# Nanobody variants against a DUF2218 domain-containing protein

The starting design was a 123-residue nanobody (VHH) that sat across helices and neighbouring loops of a DUF2218 domain-containing protein from Gammaproteobacteria, using all three CDRs and part of its framework. Nothing was measured: all structures and outcomes here were computed.

Target sequence: MHESSAQIVTSSGQRLINRLCKHWAHKLEVDADQGRVVFDGGLCLMSADEDALRVQLQADDAERLELLKGVVASHLERMAGKEELEIRWQ

Starting design: EVQLVESGGGVVQPGGSLRLSCAASGFTLRRFDMYWYRQAAGIERELIASIAVSGGTYYVDSVKGRFTISRDNSENTMYLQMNSLRAEDTGLYYCTAENDPNDRGIVIPYEYWGQGTLVTVSS

Here is the predicted structure of the unmutated complex.
């Protein structure tokens, strides 16, 4: 199991979770209330509070993890609209 | 050069219909999921409808039953048929394409956006 996480300073965390889940609802298993998006060979778990969005990614190999980090980060950045997000993976 | 170009927007009365097109050039739509987003004045872009490579579709509740998304891979084009239009459907409509995140044969993720086509529903 390969994992990476990010904590993003934003007051829009739940809105971003909802928008991301809605984006992939046609194809992926999603649950906006649990902040959960299931990819083939991967899992994205998100939680939000008043000031932060936390993202955890799990993948079955390192190459898959790196791809999913890019996919999730780019989609969050676009769904934030004019808000600029600083996304640092650990 | 990779492009998505929306067309088919215009001015229509409430209850009318429009058909939007999203033509791709520089790549083939066959392996891409496709989406329509709408942006009304002063509001963030919102998802309207999507269609997967496999043909699975999704619609937000506000358009379900009135809008139909489809694709024609031989014409490299996606469509949005909009019926029973309402004033709240007014906005700039964007199409977007992204590679299937589950297609493990794709090495670099892609996401493309068009410039938008304006739909105005007014009496």
């Amino acid at each position: 199991m390969h994992e990476s996480s990010a904590q993003i300073v934003t007051s829009s965390g739940q809105r971003l979770i909802n928008r991301l889940c809605k984006h992939w609802a046609h194809k992926l298993e999603v649950d906006a209330d649990q902040g959960r998006v299931v990819f083939d060979g991967g899992l994205c778990l998100m939680s939000a509070d008043e000031d932060a969005l936390r993202v955890q990614l799990q993948a079955d190999d390192a190459e898959r993890l790196e791809l999913l980090k890019g996919v999730v980060a780019s989609h969050l950045e676009r769904m934030a609209g004019k808000e600029e997000l600083e996304i640092r993976w650990q | 050069e990779v492009q998505l170009v929306e067309s088919g927007g215009g001015v229509v009365q409430p209850g009318g219909s429009l058909r939007l097109s999203c033509a791709a050039s520089g790549f083939t739509l066959r392996r891409f999921d496709m989406y329509w987003y709408r942006q009304a004045a002063g509001i963030e872009r919102e998802l309207i409808a999507s269609i997967a490579v496999s043909g699975g579709t999704y619609y937000v509740d506000s358009v379900k039953g009135r809008f139909t998304i489809s694709r024609d891979n031989s014409e490299n084009t996606m469509y949005l048929q909009m019926n029973s239009l309402r004033a709240e459907d007014t906005g700039l409509y964007y199409c977007t394409a992204e590679n299937d995140p589950n297609d493990r044969g794709i090495v670099i993720p892609y996401e493309y956006w068009g410039q938008g086509t304006l739909v105005t529903v007014s009496s």

Numbering is sequential along each chain, not by an antibody scheme, and all substitutions were in the binder. Binder Y35, Y37 and E98 hydrogen-bonded to target H23, while binder D33 and D100 paired with target K27. Binder P101, N102 and R104 reached toward target F39, D40 and R64, and binder P109 lay against target V71.

1. With A52S/N102L in place, the binder was predicted to fall far short of the starting design. Binder A52 in CDR2 had only grazed target H26 and K27, whereas N102 in CDR3 had hydrogen-bonded to target R64 and the D40 backbone. A leucine side chain cannot make such bonds, a plausible cause, though the variant had no reliable pose to inspect.

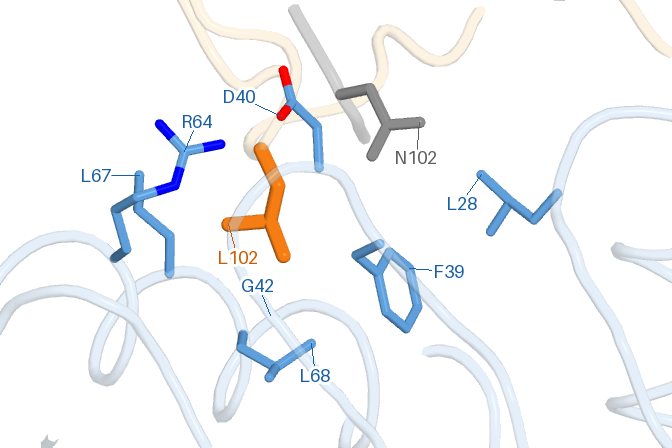
N102L near target F39, D40 and R64, with the old side chain gray, the new one orange and target residues blue. These views use one predicted model apiece and draw its polar contacts as dashes; the discussion ignores those that don't recur across predictions.

2. In the predictions, I51M/G56E/N102D appeared to compromise binding severely. Binder I51 and G56 had just brushed target H26. Aspartate at 102 kept asparagine's shape but replaced its hydrogen-bond donor with a negative charge, probably unwelcome beside target D40. No dependable complex emerged to confirm this.

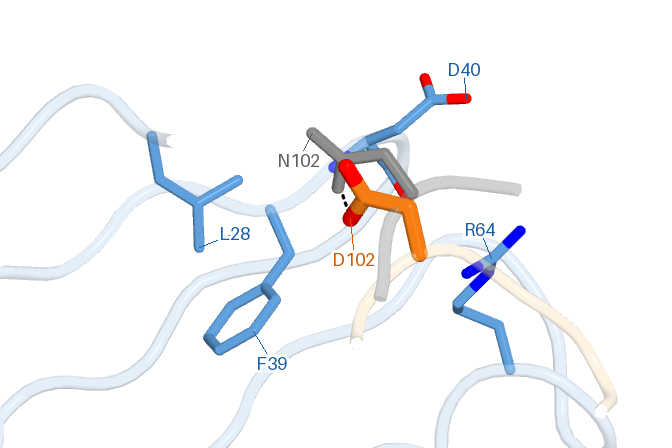
N102D with target L28, F39, D40 and R64.

3. The binder was given Y35Q/A52D/P101W, and the computed outcome was a steep decline in binding. Binder Y35 in CDR1 had rested against target H23 and H26, while P101 met target F39 and bonded through its backbone to target R64. The new contacts were uncertain; losing the tyrosine ring, adding a charge at 52 or fitting tryptophan into proline's space could each have hurt.

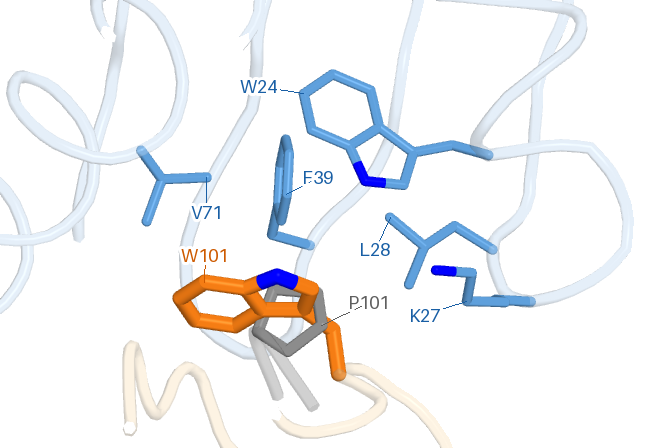
P101W among target W24, K27, L28 and F39.

4. The predicted effect of A52F/D100N/N102L on binding was strongly negative. Asparagine at binder 100 removed the charge behind a salt bridge to target K27, leucine again removed the amide at 102, and phenylalanine added bulk near target H26. The variant could not be placed reliably, and these costs could not be separated.

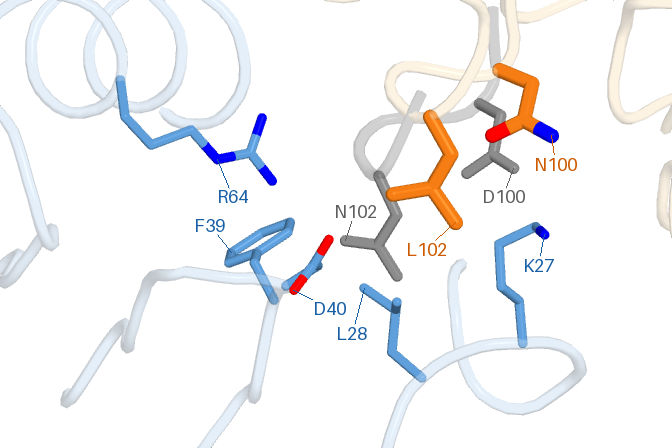
N102L and D100N laid onto the earlier design's pose, near target K27, D40 and R64.

5. By the model's reckoning, G56S/D100W made a far weaker binder than the current lead, still the starting design. Binder G56 had been marginal, so suspicion fell on position 100, where a large neutral ring replaced the carboxylate paired with target K27. Where the tryptophan would settle was unresolved.

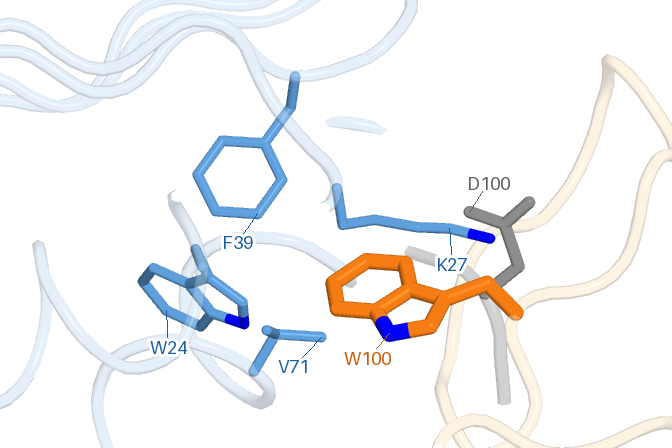
D100W with target W24, K27, F39 and V71.

6. P101G/N102L was expected to lower affinity sharply. Glycine at binder 101 removed the ring that had lain against target F39 and probably loosened CDR3, while its neighbour lost the amide that bonded to the target D40 backbone. No trustworthy pose was obtained.

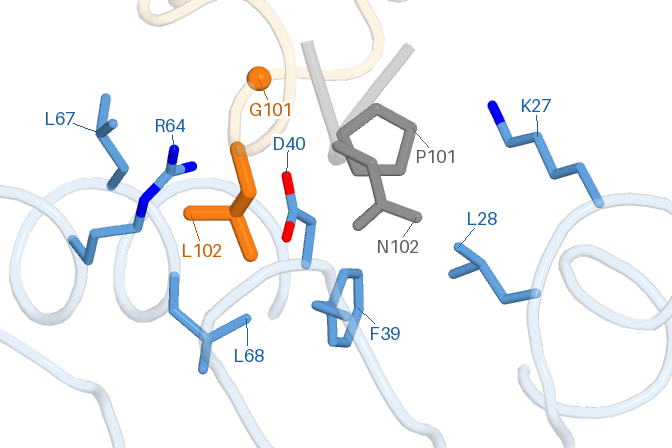
N102L and P101G near target L28, F39, D40 and R64.

7. With Y58E/R104E in place, the modelled binder greatly underperformed the current lead. Binder Y58 in CDR2 had covered target K22, A25 and H26, and binder R104 had formed salt bridges with target D60 and D61. The placement became uncertain, but reversing the charge beside two aspartates likely brought repulsion, on top of the lost aromatic surface.

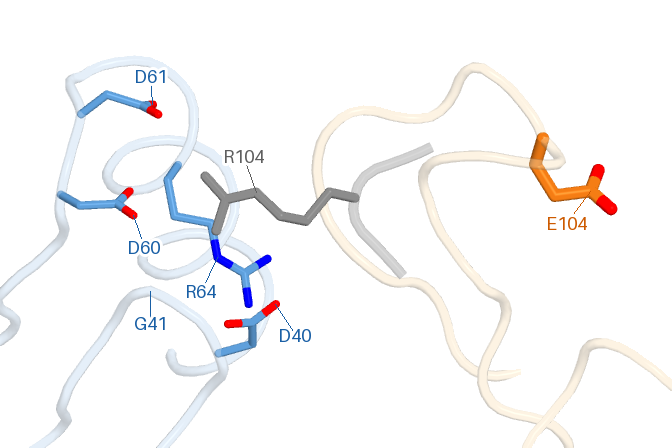
R104E laid onto the earlier design's pose, beside target D40, D60, D61 and R64.

8. As computed, S50N/E98L/R104D appeared to weaken binding greatly. Binder E98 in CDR3 had hydrogen-bonded to target H23, W24 and H75, a network that leucine's side chain could not sustain. Binder S50 had bonded to target H26, and position 104 again turned acidic near target D60 and D61. Without a settled pose, any of these could have been responsible.

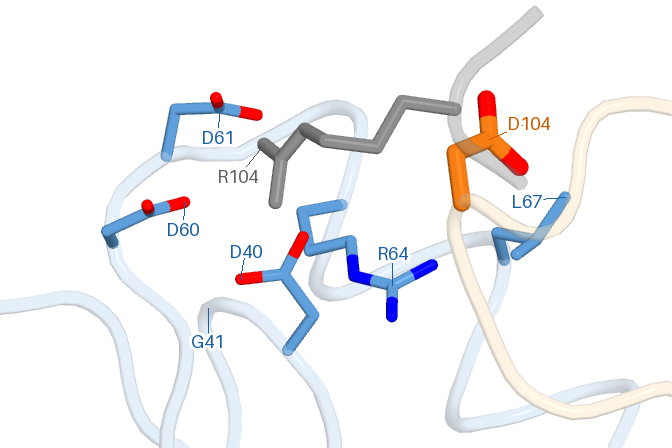
R104D overlaid on the earlier design's pose, with target D60, D61 and R64.

9. The substitutions I51R/D100R/R104Y were made, and predicted binding dropped steeply. Arginine at binder 100 put a positive charge where target K27 had met a negative one, and tyrosine at 104 had no charge to offer target D60 and D61. Those losses seemed likelier causes than the peripheral position 51, although the new arrangement was unclear.

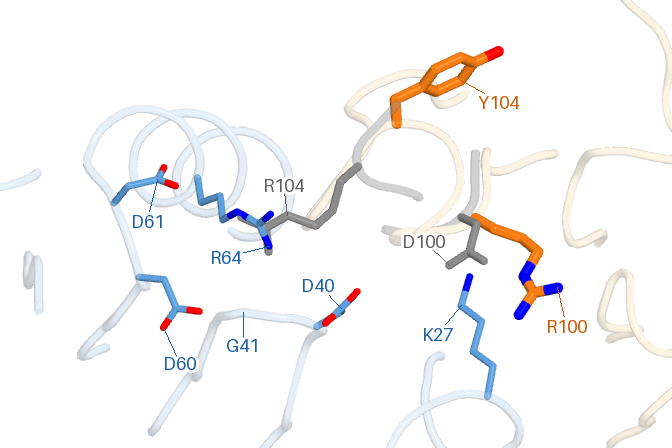
R104Y and D100R with target K27, D60, D61 and R64.

10. The modelled effect of D33E/I51L on binding was strongly negative. Both substitutions were conservative, yet no reliable complex formed. The salt bridge from binder D33 in CDR1 to target K27 may have depended on the shorter side chain, or I51 may have supported CDR2's shape. The contacts did not explain so large a loss.

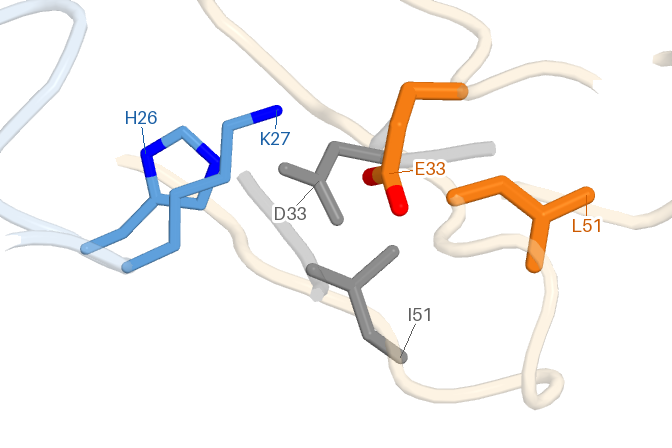
D33E and I51L beside target H26 and K27.

11. The A52F/D100S/I106V variant was computed to be a much weaker binder than the current lead. Binder I106 had only skimmed target L67, while serine at 100 gave up the salt bridge to target K27 and phenylalanine may have crowded target H26. The pose was indeterminate, as in variant 4, which also combined A52F with a neutral residue at 100.

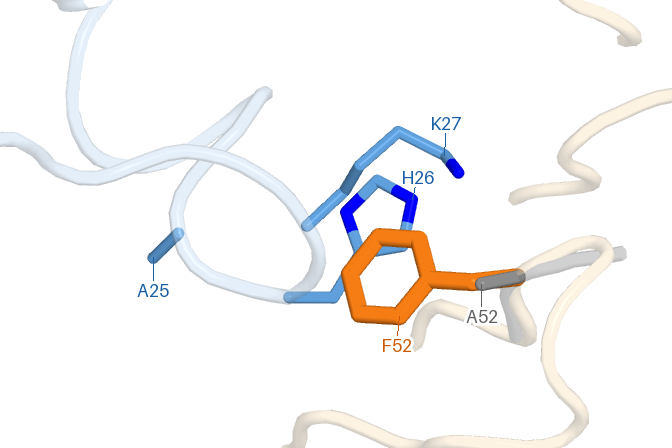
A52F laid onto the earlier design's pose, next to target A25, H26 and K27.

12. A52S/V107T/P109F was expected to raise affinity greatly, and this variant became the current lead. Binder F109 in CDR3 kept proline's contact with target V71 and extended to target H75, while the unchanged binder I106 settled against target L67. Binder S52 still only grazed target H26 and K27, and T107 remained at the edge of target L67. Fuller coverage of this largely nonpolar helical patch was the likeliest explanation, though no substitution was isolated. The presence of A52S here also suggested that N102L had been the problem in variant 1.

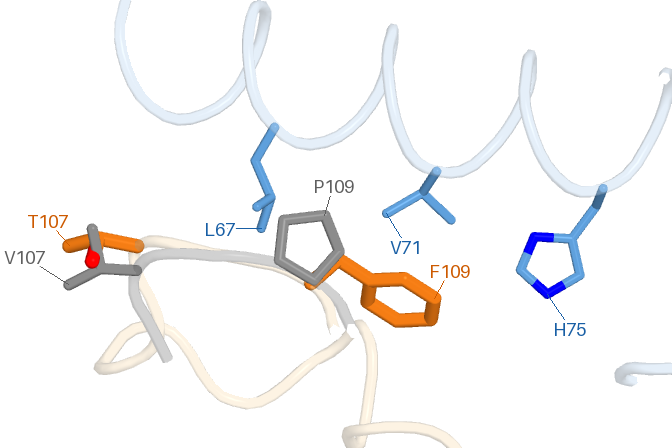
P109F and V107T with target L67, V71 and H75.

13. With S50N/P101E/E111D added, the binder was predicted to trail the current lead by a wide margin. In that lead, binder P101 nestled against target W24, K27 and F39, a mostly nonpolar setting that probably suited glutamate poorly. Shortening binder E111 may have strained its salt bridge to target R78, and enlarging S50 may have crowded target H26. The new contacts could not be established.

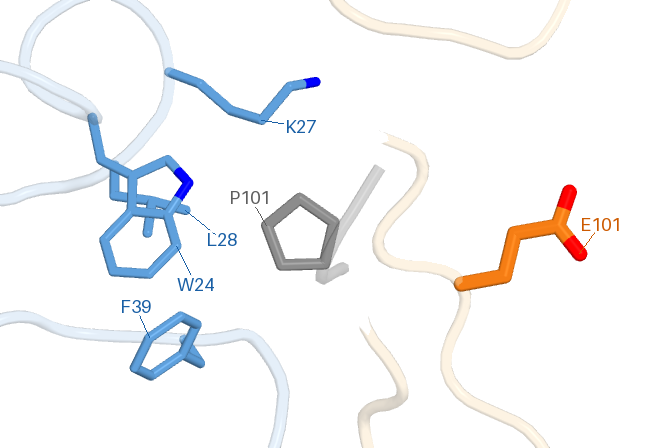
P101E overlaid on the earlier design's pose, among target W24, K27, L28 and F39.

14. In the model, E98N/N102A appeared to compromise binding badly. Asparagine at binder 98 was shorter and uncharged, and probably could not span target H23, W24 and H75 as glutamate had. Alanine at 102 had no side-chain donor for the target D40 backbone. Two polar anchors changed together, and no convincing pose remained.

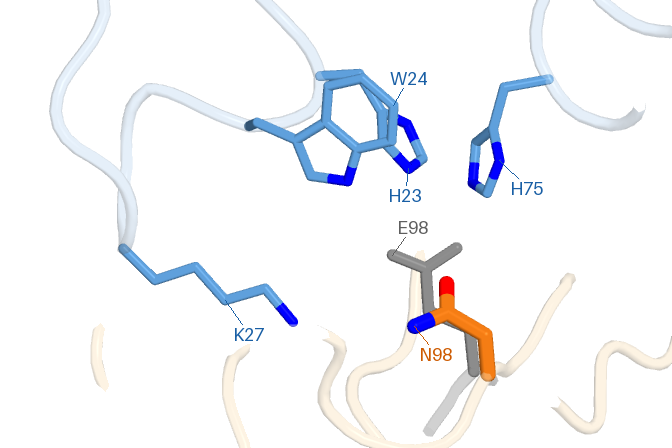
E98N with target H23, W24, K27 and H75.

15. The binder received G56S/N99G/I108R, and the predicted outcome was a large decline. Binder G56 and N99 had made no lasting contact, and I108 had merely brushed target L67, so lost contacts did not account for it. Glycine may have loosened CDR3, or arginine may have suited the nonpolar patch poorly, but the pose was too uncertain to tell.

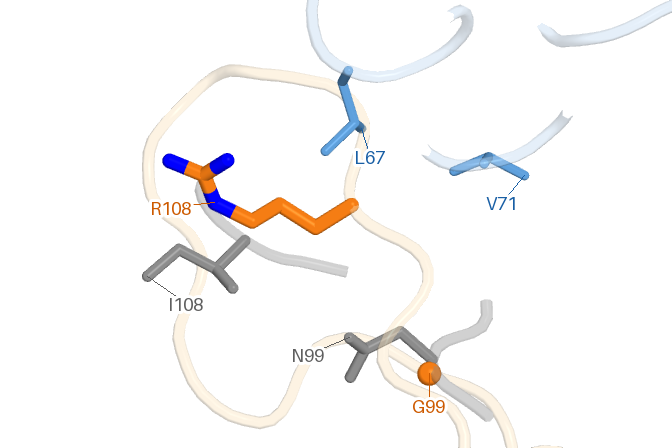
I108R and N99G laid onto the earlier design's pose, near target L67 and V71.

16. The computed effect of N102L/F109P/E111D on binding was strongly negative. Restoring proline at binder 109 withdrew the larger side chain from target V71 and H75. The other substitutions removed the amide facing target D40 and shortened the acid paired with target R78. All three may have contributed, and the variant found no dependable placement.

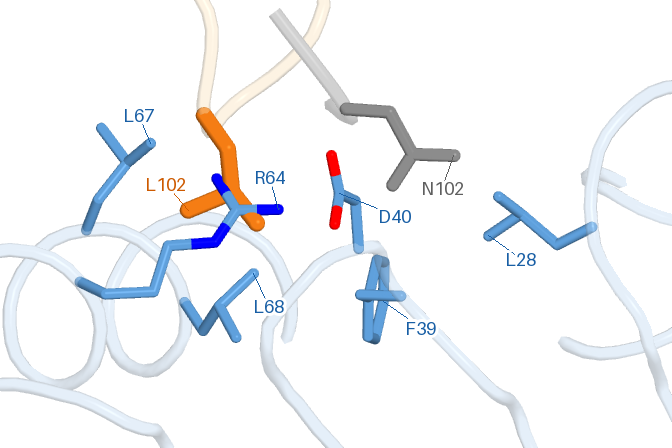
N102L overlaid on the earlier design's pose, with target F39, D40 and R64.

17. By the model's reckoning, D33G/S50I gave a far weaker binder than the current lead. Glycine at binder 33 abolished a salt bridge to target K27, and isoleucine put a branched side chain where the small S50 had fitted against target H26. Lost charge pairing and crowding were both plausible, with no reliable structure to decide between them.

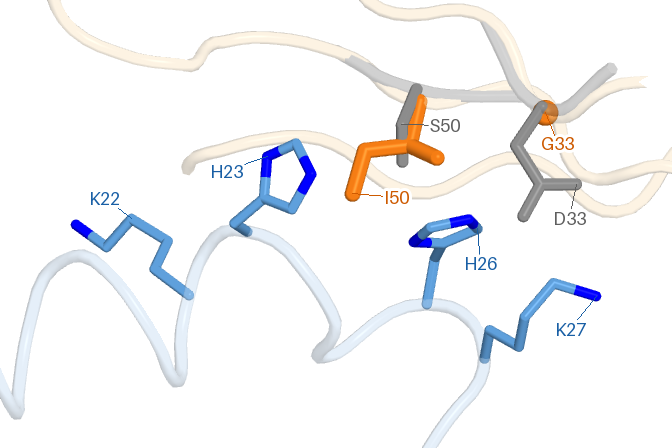
S50I and D33G laid onto the earlier design's pose, beside target K22, H23, H26 and K27.

18. Y35H/F109L was expected to raise affinity, and this variant became the current lead. Binder H35 kept the hydrogen bond and close contact with target H23 but no longer leaned on target H26. Binder L109 stayed against target V71 and let go of target H75. The smaller side chains may have fitted more easily, though the contacts alone did not explain the gain. Reaching target H75 from position 109 was apparently dispensable.

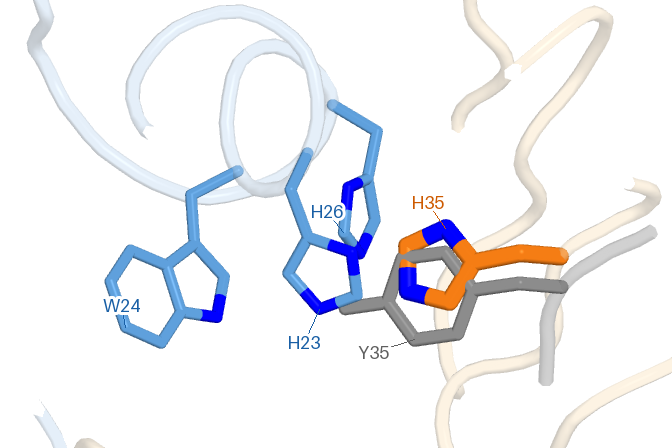
Y35H with target H23, W24 and H26.

The best design overall was variant 18, which carried Y35H/A52S/V107T/P109L relative to the start. It was predicted to bind far better than the starting design, with a confidently modelled interface.

Final design: EVQLVESGGGVVQPGGSLRLSCAASGFTLRRFDMHWYRQAAGIERELIASISVSGGTYYVDSVKGRFTISRDNSENTMYLQMNSLRAEDTGLYYCTAENDPNDRGITILYEYWGQGTLVTVSS

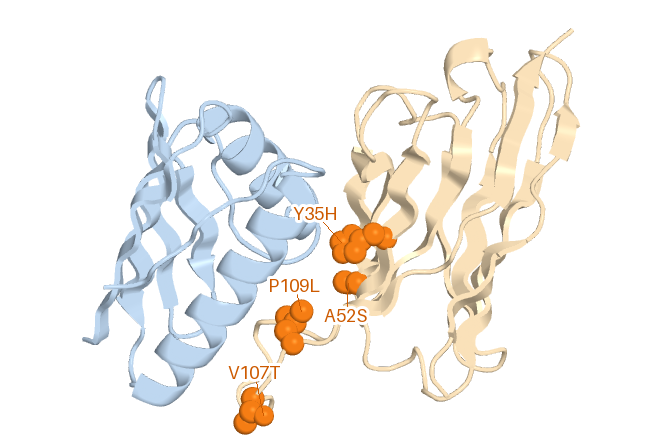
The whole final complex, with the target pale blue, the binder pale orange and side chains that differ from the start as orange spheres.

Against this target, the predictions favored a polar core of binder H35, Y37 and E98 around target H23, with E98 also reaching target W24 and H75. Matched charges surrounded it: binder D33 and D100 for target K27, binder R104 for target D60 and D61, and binder E111 for target R78. Binder E44, never varied, paired with target R15 and R19. The favored designs also kept a small S50 and an aromatic Y58 against target H26, P101 against target F39, and the N102 amide at the target D40 backbone.

The predicted gains both involved binder 109, where a nonpolar side chain larger than proline, leucine in the best design, covered target V71 while binder I106 met target L67. Because substitutions always came in groups, these preferences remained inferences. The predictions disfavored variants that neutralized or reversed paired charges, replaced E98, P101 or N102, or put bulky side chains at binder 50 and 52.